Client: The target is a DUF4367 domain-containing protein from Bacillota, possibly just one domain of it: MGTYVEKPSLKVDWEQYADHATNDSMVKRGINQEMVDSYVANGKALSQGNGKYAFVSRDGVAVVTSNGKLVTTWSSANFDANMLEIVDKLFGKGK

The starting antibody Fv is: VH: EVQLVESGGGLVKPGGSLRLSCAASGYTEIFYAPHWVRQAPGKGLEWIGYIGHLRGTKHYNEKFKTRFTISVDKAKNSAYLQMNSLRAEDTAVYYCTRGILPGPIFLYWGQGTLVTVSS VL: DIQMTQSPSSLSASVGDRVTITCRASEDIIGFLAWYQQKPGKVPKLLIYDTINAETGVPSRFSGTGSGTDYTLTISSLQPEDVATYFCQQGDGNLYTFGQGTKLEIK

Structure prediction before any mutation:
């Protein structure tokens, strides 16, 4: 999971950290770069340690390193029940 | 340091019941869902189910749904596995584990507790 | 339920060999796949998550690839301490499934 923290000033560096395997999974999950950037911009940050942050939004999550590499991402279509509970805690219950 | 400690295993007769406990410690924020996984002697890993940490929504492998119940006690930072109508094939080491966000992965594992179902 | 089938069920290899273990899902799991190592007498340990990401402290000789239904764990140069059973695992948010395991031995 992670520990809630003050949101760091981070963005994914799409030019420097292209990764075909991550991009392939992202596309298959229905996620493009603009959606990931939205998750980071609108999300609340959970620190995972080792320079990794989970940016959690109602629409999806992006895990990003302190130097801007996307580790993984998923949309709300793939949230499990525990993830839905976390979103409700962070943003208030949306049903 | 995150620690998970299972307890409550032992010898039980077929048809009996047993309640396993998993005490968690070593972290300040608990967004982790407790999962139970078992491993029969010399066999592979078998996922049993999980319970959502905040609301207690439960999800089970269909194989166990009628006989096993997962619960939590937030005040004690503990999860439980209630096992009823035990059979010889339920003999296994039972692990509690915690997934991490995001994804269906089990980063933290306890040492396991042995359940032996025998006459 | 998504079924996970590992190949081979067991193998024996020499130190320094390149070892490949495969895992096939019964349907497309869109990269939601993890690999675990369980050394004899020990608890399982996460190696790889989300198909390609090595967990902290995992030696660089371990790598993962795959997409769709077919996934692979590779050990580039087998070491004596890699004697273990390896499991793949998927989770789609509601159900979680392990492969049956691959037992790796060293001559």
């Amino acid at each position: 999971m992670g520990t809630y923290v003050e949101k760091p000033s981070l963005k994914v560096d799409w030019e420097q950290y292209a990764d075909h395997a991550t991009n392939d999974s992202m596309v298959k999950r229905g996620i493009n770069q603009e959606m990931v950037d939205s998750y980071v911009a609108n999300g609340k940050a959970l620190s995972q340690g080792n320079g990794k942050y989970a940016f959690v939004s109602r629409d999806g999550v992006a895990v990003v390193t302190s130097n801007g590499k996307l580790v993984t991402t998923w949309s709300s279509a793939n949230f499990d029940a525990n993830m839905l509970e976390i979103v409700d805690k962070l943003f208030g219950k949306g049903k | 340091e995150v620690q998970l400690v299972e307890s409550g295993g032992g010898l039980v007769k077929p048809g009996g019941s047993l309640r396993l406990s998993c005490a968690a410690s070593g972290y300040t924020e608990i967004f982790y869902a407790p999962h139970w996984v078992r491993q029969a002697p010399g066999k592979g890993l078998e996922w049993i189910g999980y319970i959502g940490h905040l609301r207690g929504t439960k999800h089970y492998n269909e194989k166990f749904k009628t006989r096993f119940t997962i619960s939590v006690d937030k005040a004690k930072n503990s999860a439980y596995l209630q096992m009823n109508s035990l059979r010889a094939e339920d003999t296994a080491v039972y692990y509690c584990t915690r997934g991490i966000l995001p994804g269906p992965i089990f980063l933290y594992w306890g040492q396991g507790t042995l359940v032996t179902v025998s006459s | 339920d998504i079924q996970m089938t590992q190949s081979p069920s067991s193998l024996s290899a020499s130190v320094g060999d390149r070892v490949t273990i495969t895992c096939r899902a019964s349907e497309d799991i869109i990269g939601f796949l993890a690999w675990y190592q369980q050394k004899p007498g020990k608890v399982p340990k996460l190696l790889i998550y989300d198909t390609i990401n090595a967990e902290t402290g995992v030696p660089s000789r371990f790598s993962g690839t795959g997409s769709g239904t077919d996934y692979t764990l590779t050990i580039s140069s087998l070491q004596p301490e890699d004697v273990a059973t390896y499991f793949c695992q998927q989770g789609d948010g509601n159900l979680y499934t392990f492969g049956q395991g691959t037992k790796l031995e060293i001559k």

Consultant: Every structure and outcome here is a computed prediction, with no assay behind it.

Client: Numbering each chain sequentially, what does heavy I30→E + G103→N do?

Consultant: It is predicted to boost binding. In CDR-H1, I30 has no lasting contact, whereas E30 lies against target T3 and hydrogen-bonds along the backbone from G2 to Y4. N103 in CDR-H3 only grazes target W74 and N78. Anchoring the target's N-terminus probably helps, though neither change is isolated. This becomes the working design.

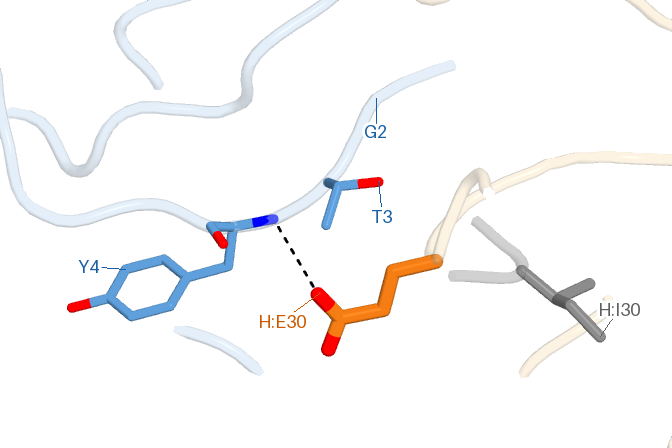
Heavy I30→E beside target G2, T3 and Y4, with the old side chain gray, the new orange and the target blue. In every panel, a dashed line is a polar contact in that particular model; the description keeps to bonds found in a majority of the models.

Client: And heavy N103→L + light G31→N?

Consultant: Predicted binding is essentially unchanged. L103 rests on target W74, and N31 in CDR-L1 adds hydrogen bonds to D24 and S25 on a target helix. Heavy E30 loses touch with T3, perhaps offsetting these gains. Neither change is kept.

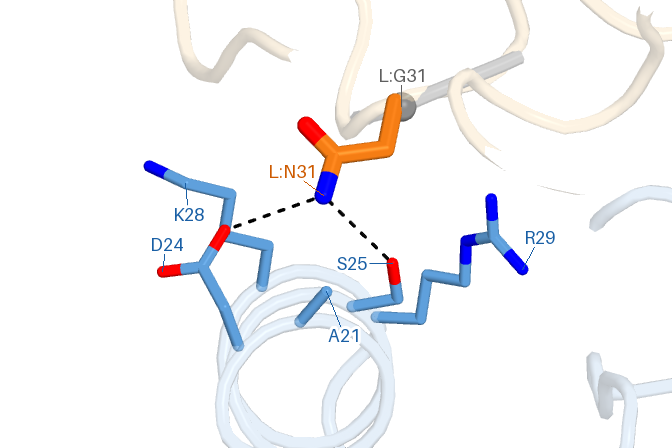
Light G31→N near target D24, S25 and R29.

Client: What about heavy P102→F + light F32→E?

Consultant: The modelled interface deteriorates sharply, leaving no reliable placement. P102 in CDR-H3 had fitted against target strand residues T72 and W74, and F32 in CDR-L1 against R29, W74 and N78. Crowding from phenylalanine or loss of the light-chain ring could be responsible. The variant is dropped.

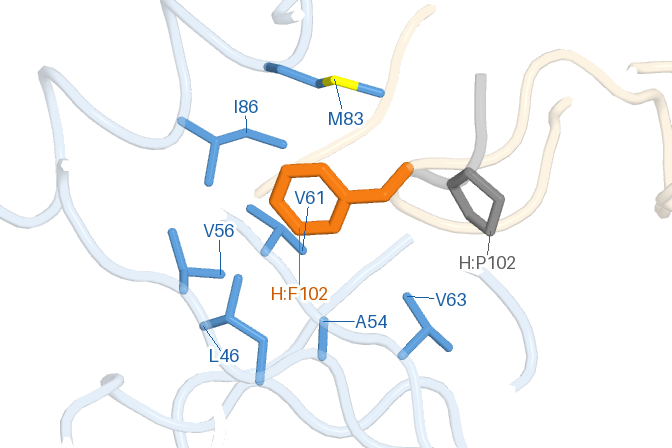
Heavy P102→F among target V61, V63, M83 and I86.

Client: Heavy E30→D + P102→I?

Consultant: The predicted effect is neutral, so the working design stays. The shorter D30 loses glutamate's hold on the target's N-terminus, while I102 keeps W74 and trades T72 for V63. Hydrophobic packing there may compensate.

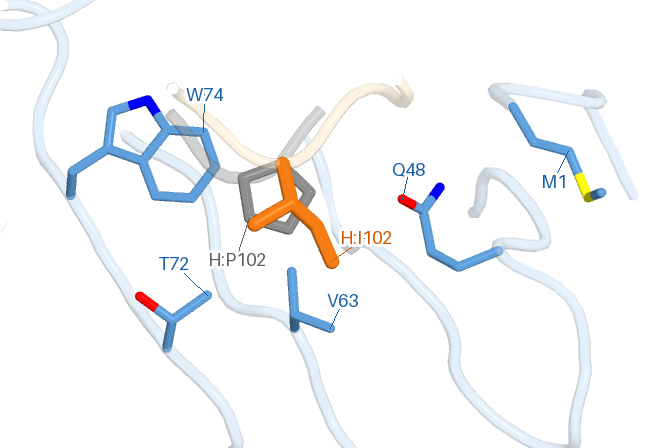
Heavy P102→I near target V63, T72 and W74.

Client: How does heavy Y50→W + light F32→Y fare?

Consultant: It is predicted to bind about as well, and is set aside. In CDR-H2, W50 leans on target D80 and N82, which tyrosine only skimmed. Light Y32 retains R29 and W74 but loses N78.

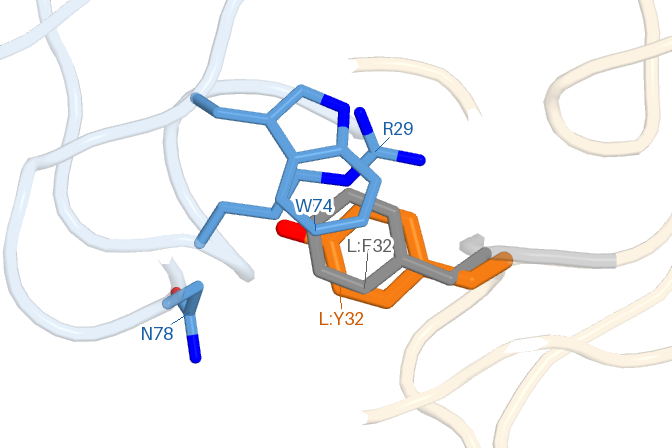
Light F32→Y beside target R29, W74 and N78.

Client: What of heavy L54→I + T57→Y + light G31→N?

Consultant: The modelled interface improves, and all three changes carry forward. In CDR-H2, I54 keeps leucine's contacts with target helix residues E85, I86 and K89, adding a backbone hydrogen bond to E85. Y57 lies against E85, where threonine had hydrogen-bonded. Light N31 again bonds to D24 and S25, which glycine cannot reach. Since N31 also appeared in a neutral variant, the credit remains uncertain.

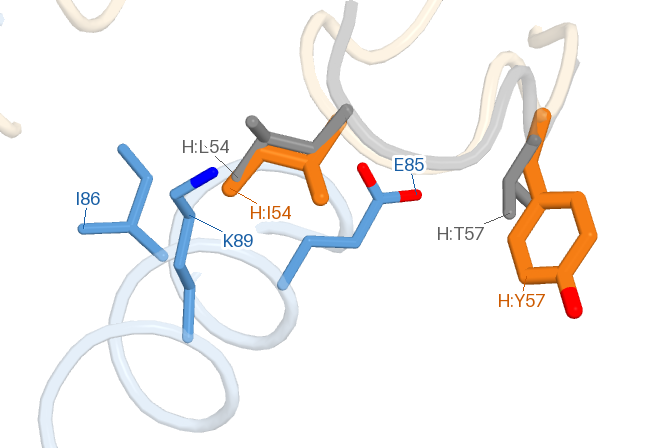
Heavy L54→I + T57→Y beside target E85, I86 and K89.

Client: Then heavy Y57→E + light D92→N?

Consultant: Predicted binding hardly moves. E57 gains a backbone hydrogen bond to target E85 but puts like charges together, effects that may cancel. Light 92 in CDR-L3 only brushes target N78 either way. The working design stands.

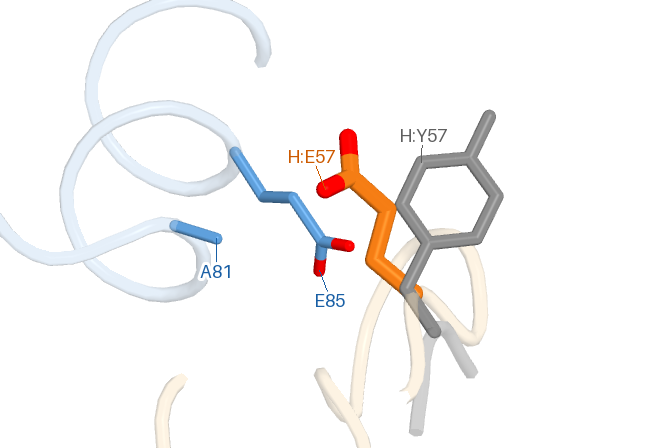
Heavy Y57→E near target A81 and E85.

Client: And light F32→Y + D92→E?

Consultant: This is predicted to stabilize the complex, and both changes are kept. Y32 retains only target W74, and E92 makes no persistent contact, so their own contacts don't explain it. Nearby shifts may: light I30 reaches W74, light D28 forms a salt bridge with target K28, and heavy G56 bonds to E85.

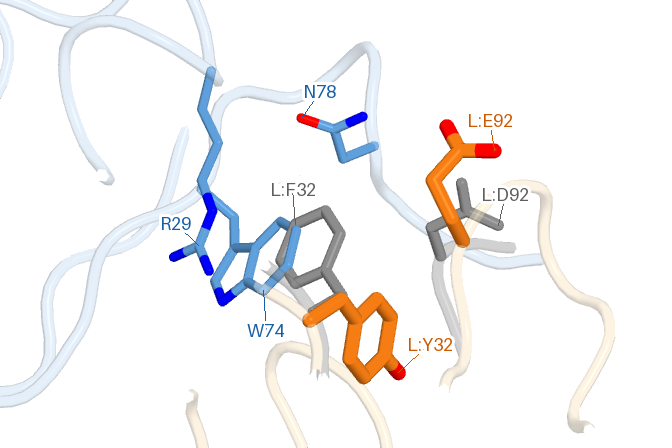
Light F32→Y + D92→E near target R29, W74 and N78.

Client: What happens with heavy L101→R + light Y32→F?

Consultant: It is predicted to bind far worse and is discarded. L101 in CDR-H3 nestles against target M1, M83 and I86, its backbone bonding to Q48; arginine keeps only M1. A charge probably suits that greasy patch poorly, although F32, which regains R29 and N78, may contribute too.

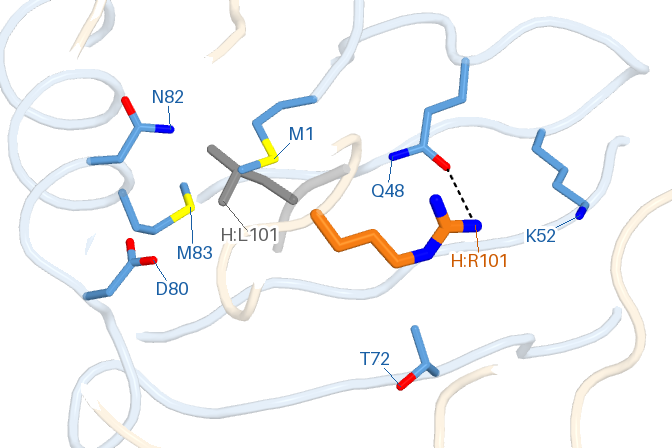
Heavy L101→R near target M1, Q48 and M83.

Client: Light Y32→F + N53→E?

Consultant: The predicted effect is negative, so neither is adopted. In CDR-L2, E53 trades asparagine's hydrogen bond with the target V71 backbone for a salt bridge to K69. F32 again touches more of the target than tyrosine, so extra contacts alone don't guarantee a better prediction.

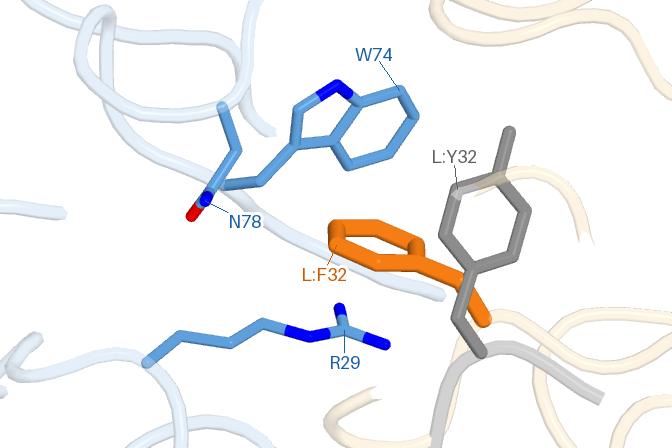
Light Y32→F beside target R29, W74 and N78.

Client: How about light I30→K + G93→K + N94→H?

Consultant: That is predicted to diminish binding greatly, and is dropped. K30 in CDR-L1 loses isoleucine's packing with target R29 and W74, and brings positive charge beside K28 and R29, a plausible penalty. In CDR-L3, K93 finds no partner, while H94 keeps target D80 and bonds to the F79 backbone.

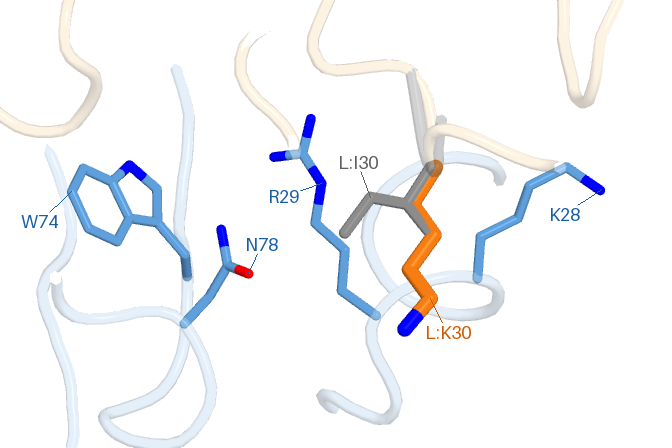
Light I30→K near target K28, R29 and W74.

Client: Heavy R55→K + N103→L?

Consultant: The modelled interface deteriorates markedly, leaving the working design in place. K55 in CDR-H2 forms a salt bridge with target D88, which arginine lay against, and L103 adds T72 to its W74 contact. These look favorable and don't explain the result, though heavy G56 loses its bond to E85 and light I30 leaves W74.

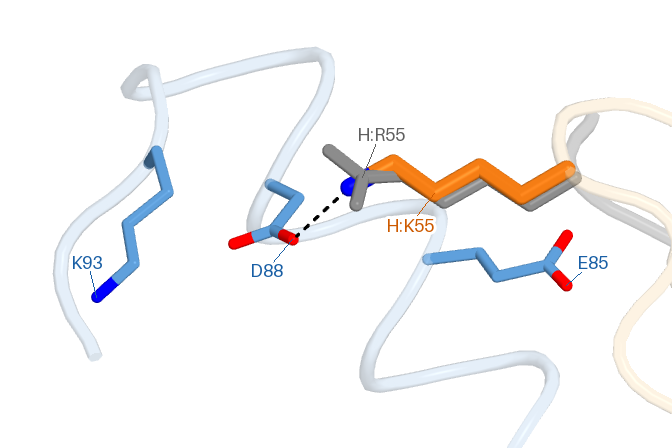
Heavy R55→K near target E85, D88 and K93.

Client: What about heavy E29→F + light I30→K?

Consultant: This is predicted to destabilize the complex severely and is not kept. E29 in CDR-H1 bonds to the target M1 backbone and touches G2; phenylalanine does neither, and heavy E30 loses N-terminal contacts too. Light K30 retains only its backbone bond to R29. Both sites probably suffer.

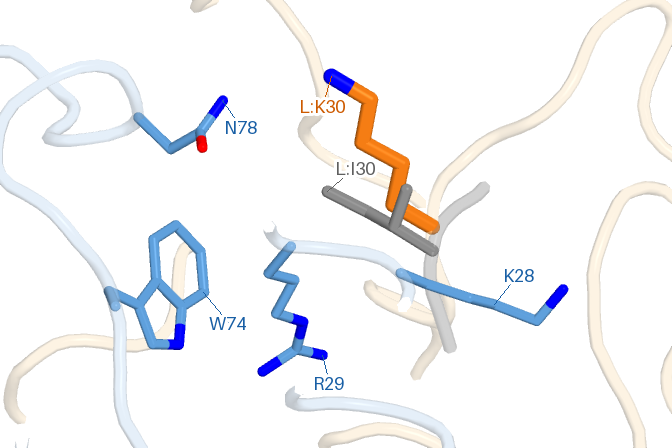
Light I30→K beside target K28, R29 and W74.

Client: And heavy E29→N + light D50→Q?

Consultant: The predicted effect is strongly negative, and the variant is dropped. N29 also lets go of the target's N-terminus. In CDR-L2, D50 forms a salt bridge with target R29 and a hydrogen bond with T72; uncharged glutamine bonds to S25 instead, probably a poor exchange.

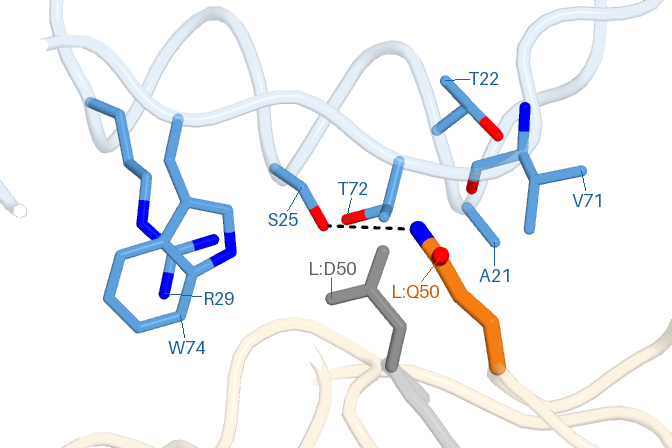
Light D50→Q near target S25, R29 and T72.

Client: Heavy F31→M + light Y49→T?

Consultant: It is predicted to bind much worse, so neither stays. F31 in CDR-H1 sits among target L46, I86, K89 and L90, with backbone bonds to M1 and G2; methionine keeps just L46 and K89. Framework Y49 bonds to target K52 and covers V71, contacts the smaller threonine loses. Either ring could matter.

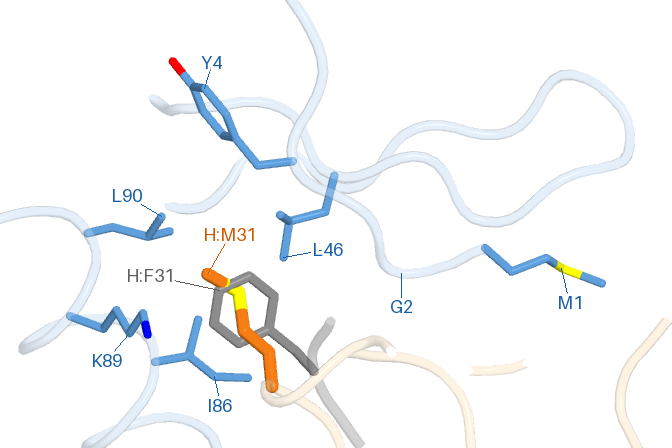
Heavy F31→M among target L46, I86, K89 and L90.

Client: What does heavy F31→Y + L101→R + light E92→Y give?

Consultant: Predicted binding drops steeply, with no trustworthy complex to inspect. A hydroxyl at 31 and a charge at 101 may both disturb hydrophobic contacts around target I86, whereas light E92 had no stable contact to lose. The variant is discarded.

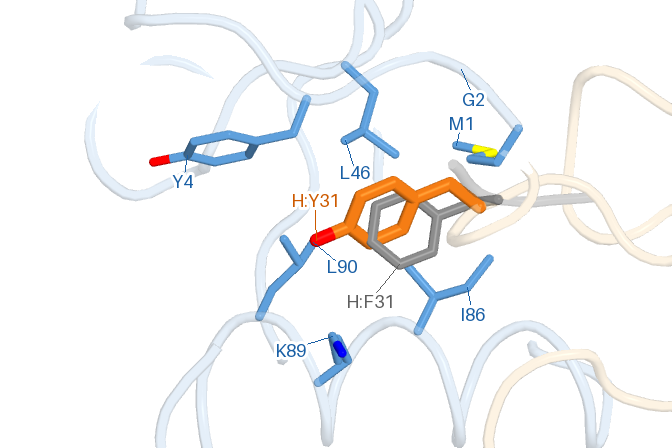
Heavy F31→Y near target L46, I86 and L90.

Client: Heavy Y32→T + L101→V + light D50→M?

Consultant: The modelled interface deteriorates substantially, and nothing is carried forward. V101 loses target M83 and I86, suggesting that leucine's reach matters as well as its hydrophobicity. Light M50 forfeits the R29 salt bridge. Heavy 32 in CDR-H1 makes only glancing contact before and after.

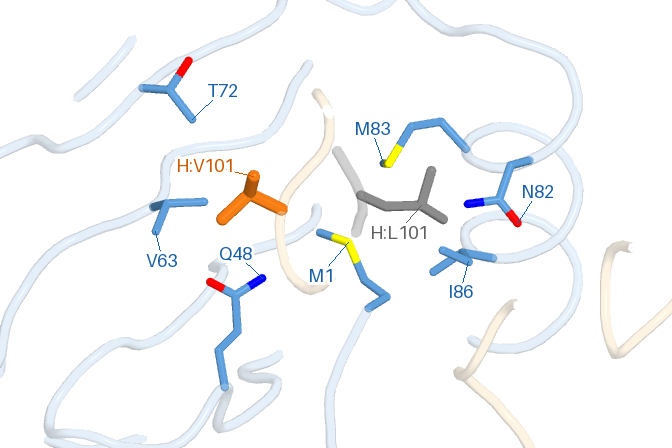
Heavy L101→V near target M1, M83 and I86.

Client: And heavy I54→R + light T56→H?

Consultant: This is predicted to diminish binding considerably, so the working design holds. R54 keeps the backbone bond to target E85 but leaves I86 for K89, a likely poor neighbor for another positive charge. H56 in CDR-L2 settles against target N50, which threonine only grazed. Several CDR-H1 bonds to the N-terminus also disappear.

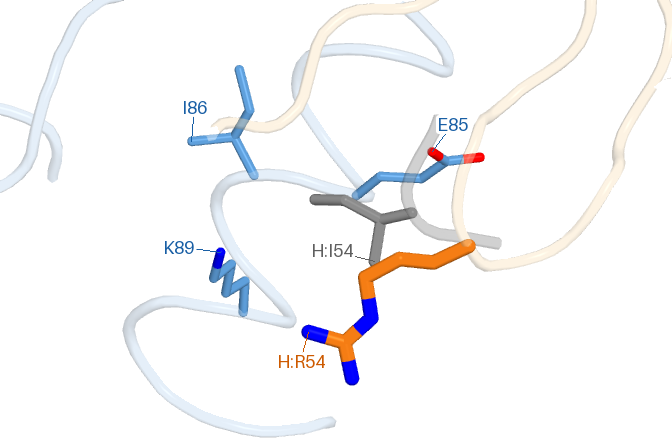
Heavy I54→R beside target E85, I86 and K89.

Client: Which design comes out best?

Consultant: The one carrying heavy I30→E + L54→I + T57→Y + G103→N and light G31→N + F32→Y + D92→E. It is predicted to bind far better than the start, with a confidently modelled interface: VH: EVQLVESGGGLVKPGGSLRLSCAASGYTEEFYAPHWVRQAPGKGLEWIGYIGHIRGYKHYNEKFKTRFTISVDKAKNSAYLQMNSLRAEDTAVYYCTRGILPNPIFLYWGQGTLVTVSS VL: DIQMTQSPSSLSASVGDRVTITCRASEDIINYLAWYQQKPGKVPKLLIYDTINAETGVPSRFSGTGSGTDYTLTISSLQPEDVATYFCQQGEGNLYTFGQGTKLEIK

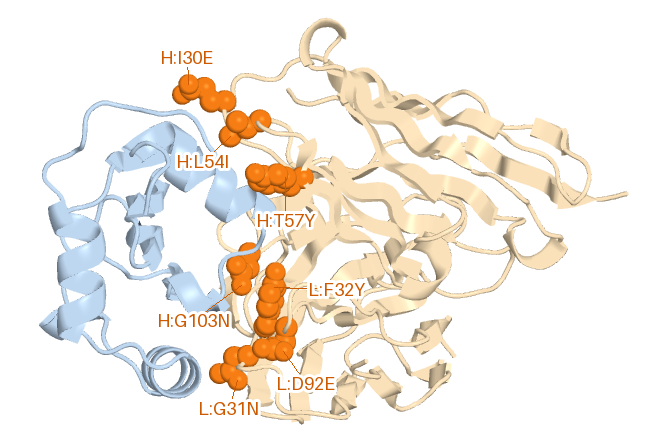
The final complex, with the target pale blue, the binder pale orange and changed side chains as orange spheres.

Client: So what does this target want?

Consultant: The predictions favor a hydrophobic center: phenylalanine at heavy 31 and leucine at 101 around target I86, proline or possibly isoleucine at 102 against the strands, and an aromatic at light 32, preferably tyrosine, on W74. Glutamates at heavy 29 and 30 hold the target's N-terminus, while heavy I54, R55 and Y57 line the helix at E85.

On the light chain, they favor hydrophobic I30, polar N31 beside target D24 and S25, acidic D50 opposite R29, and Y49 over V71. Heavy 57 and light 92 appear more tolerant.

They disfavor positive charge at heavy 54, heavy 101 or light 30, shrinking heavy L101, and removing the acids at heavy 29 or light 50. Because changes always come in combination, each preference is an inference.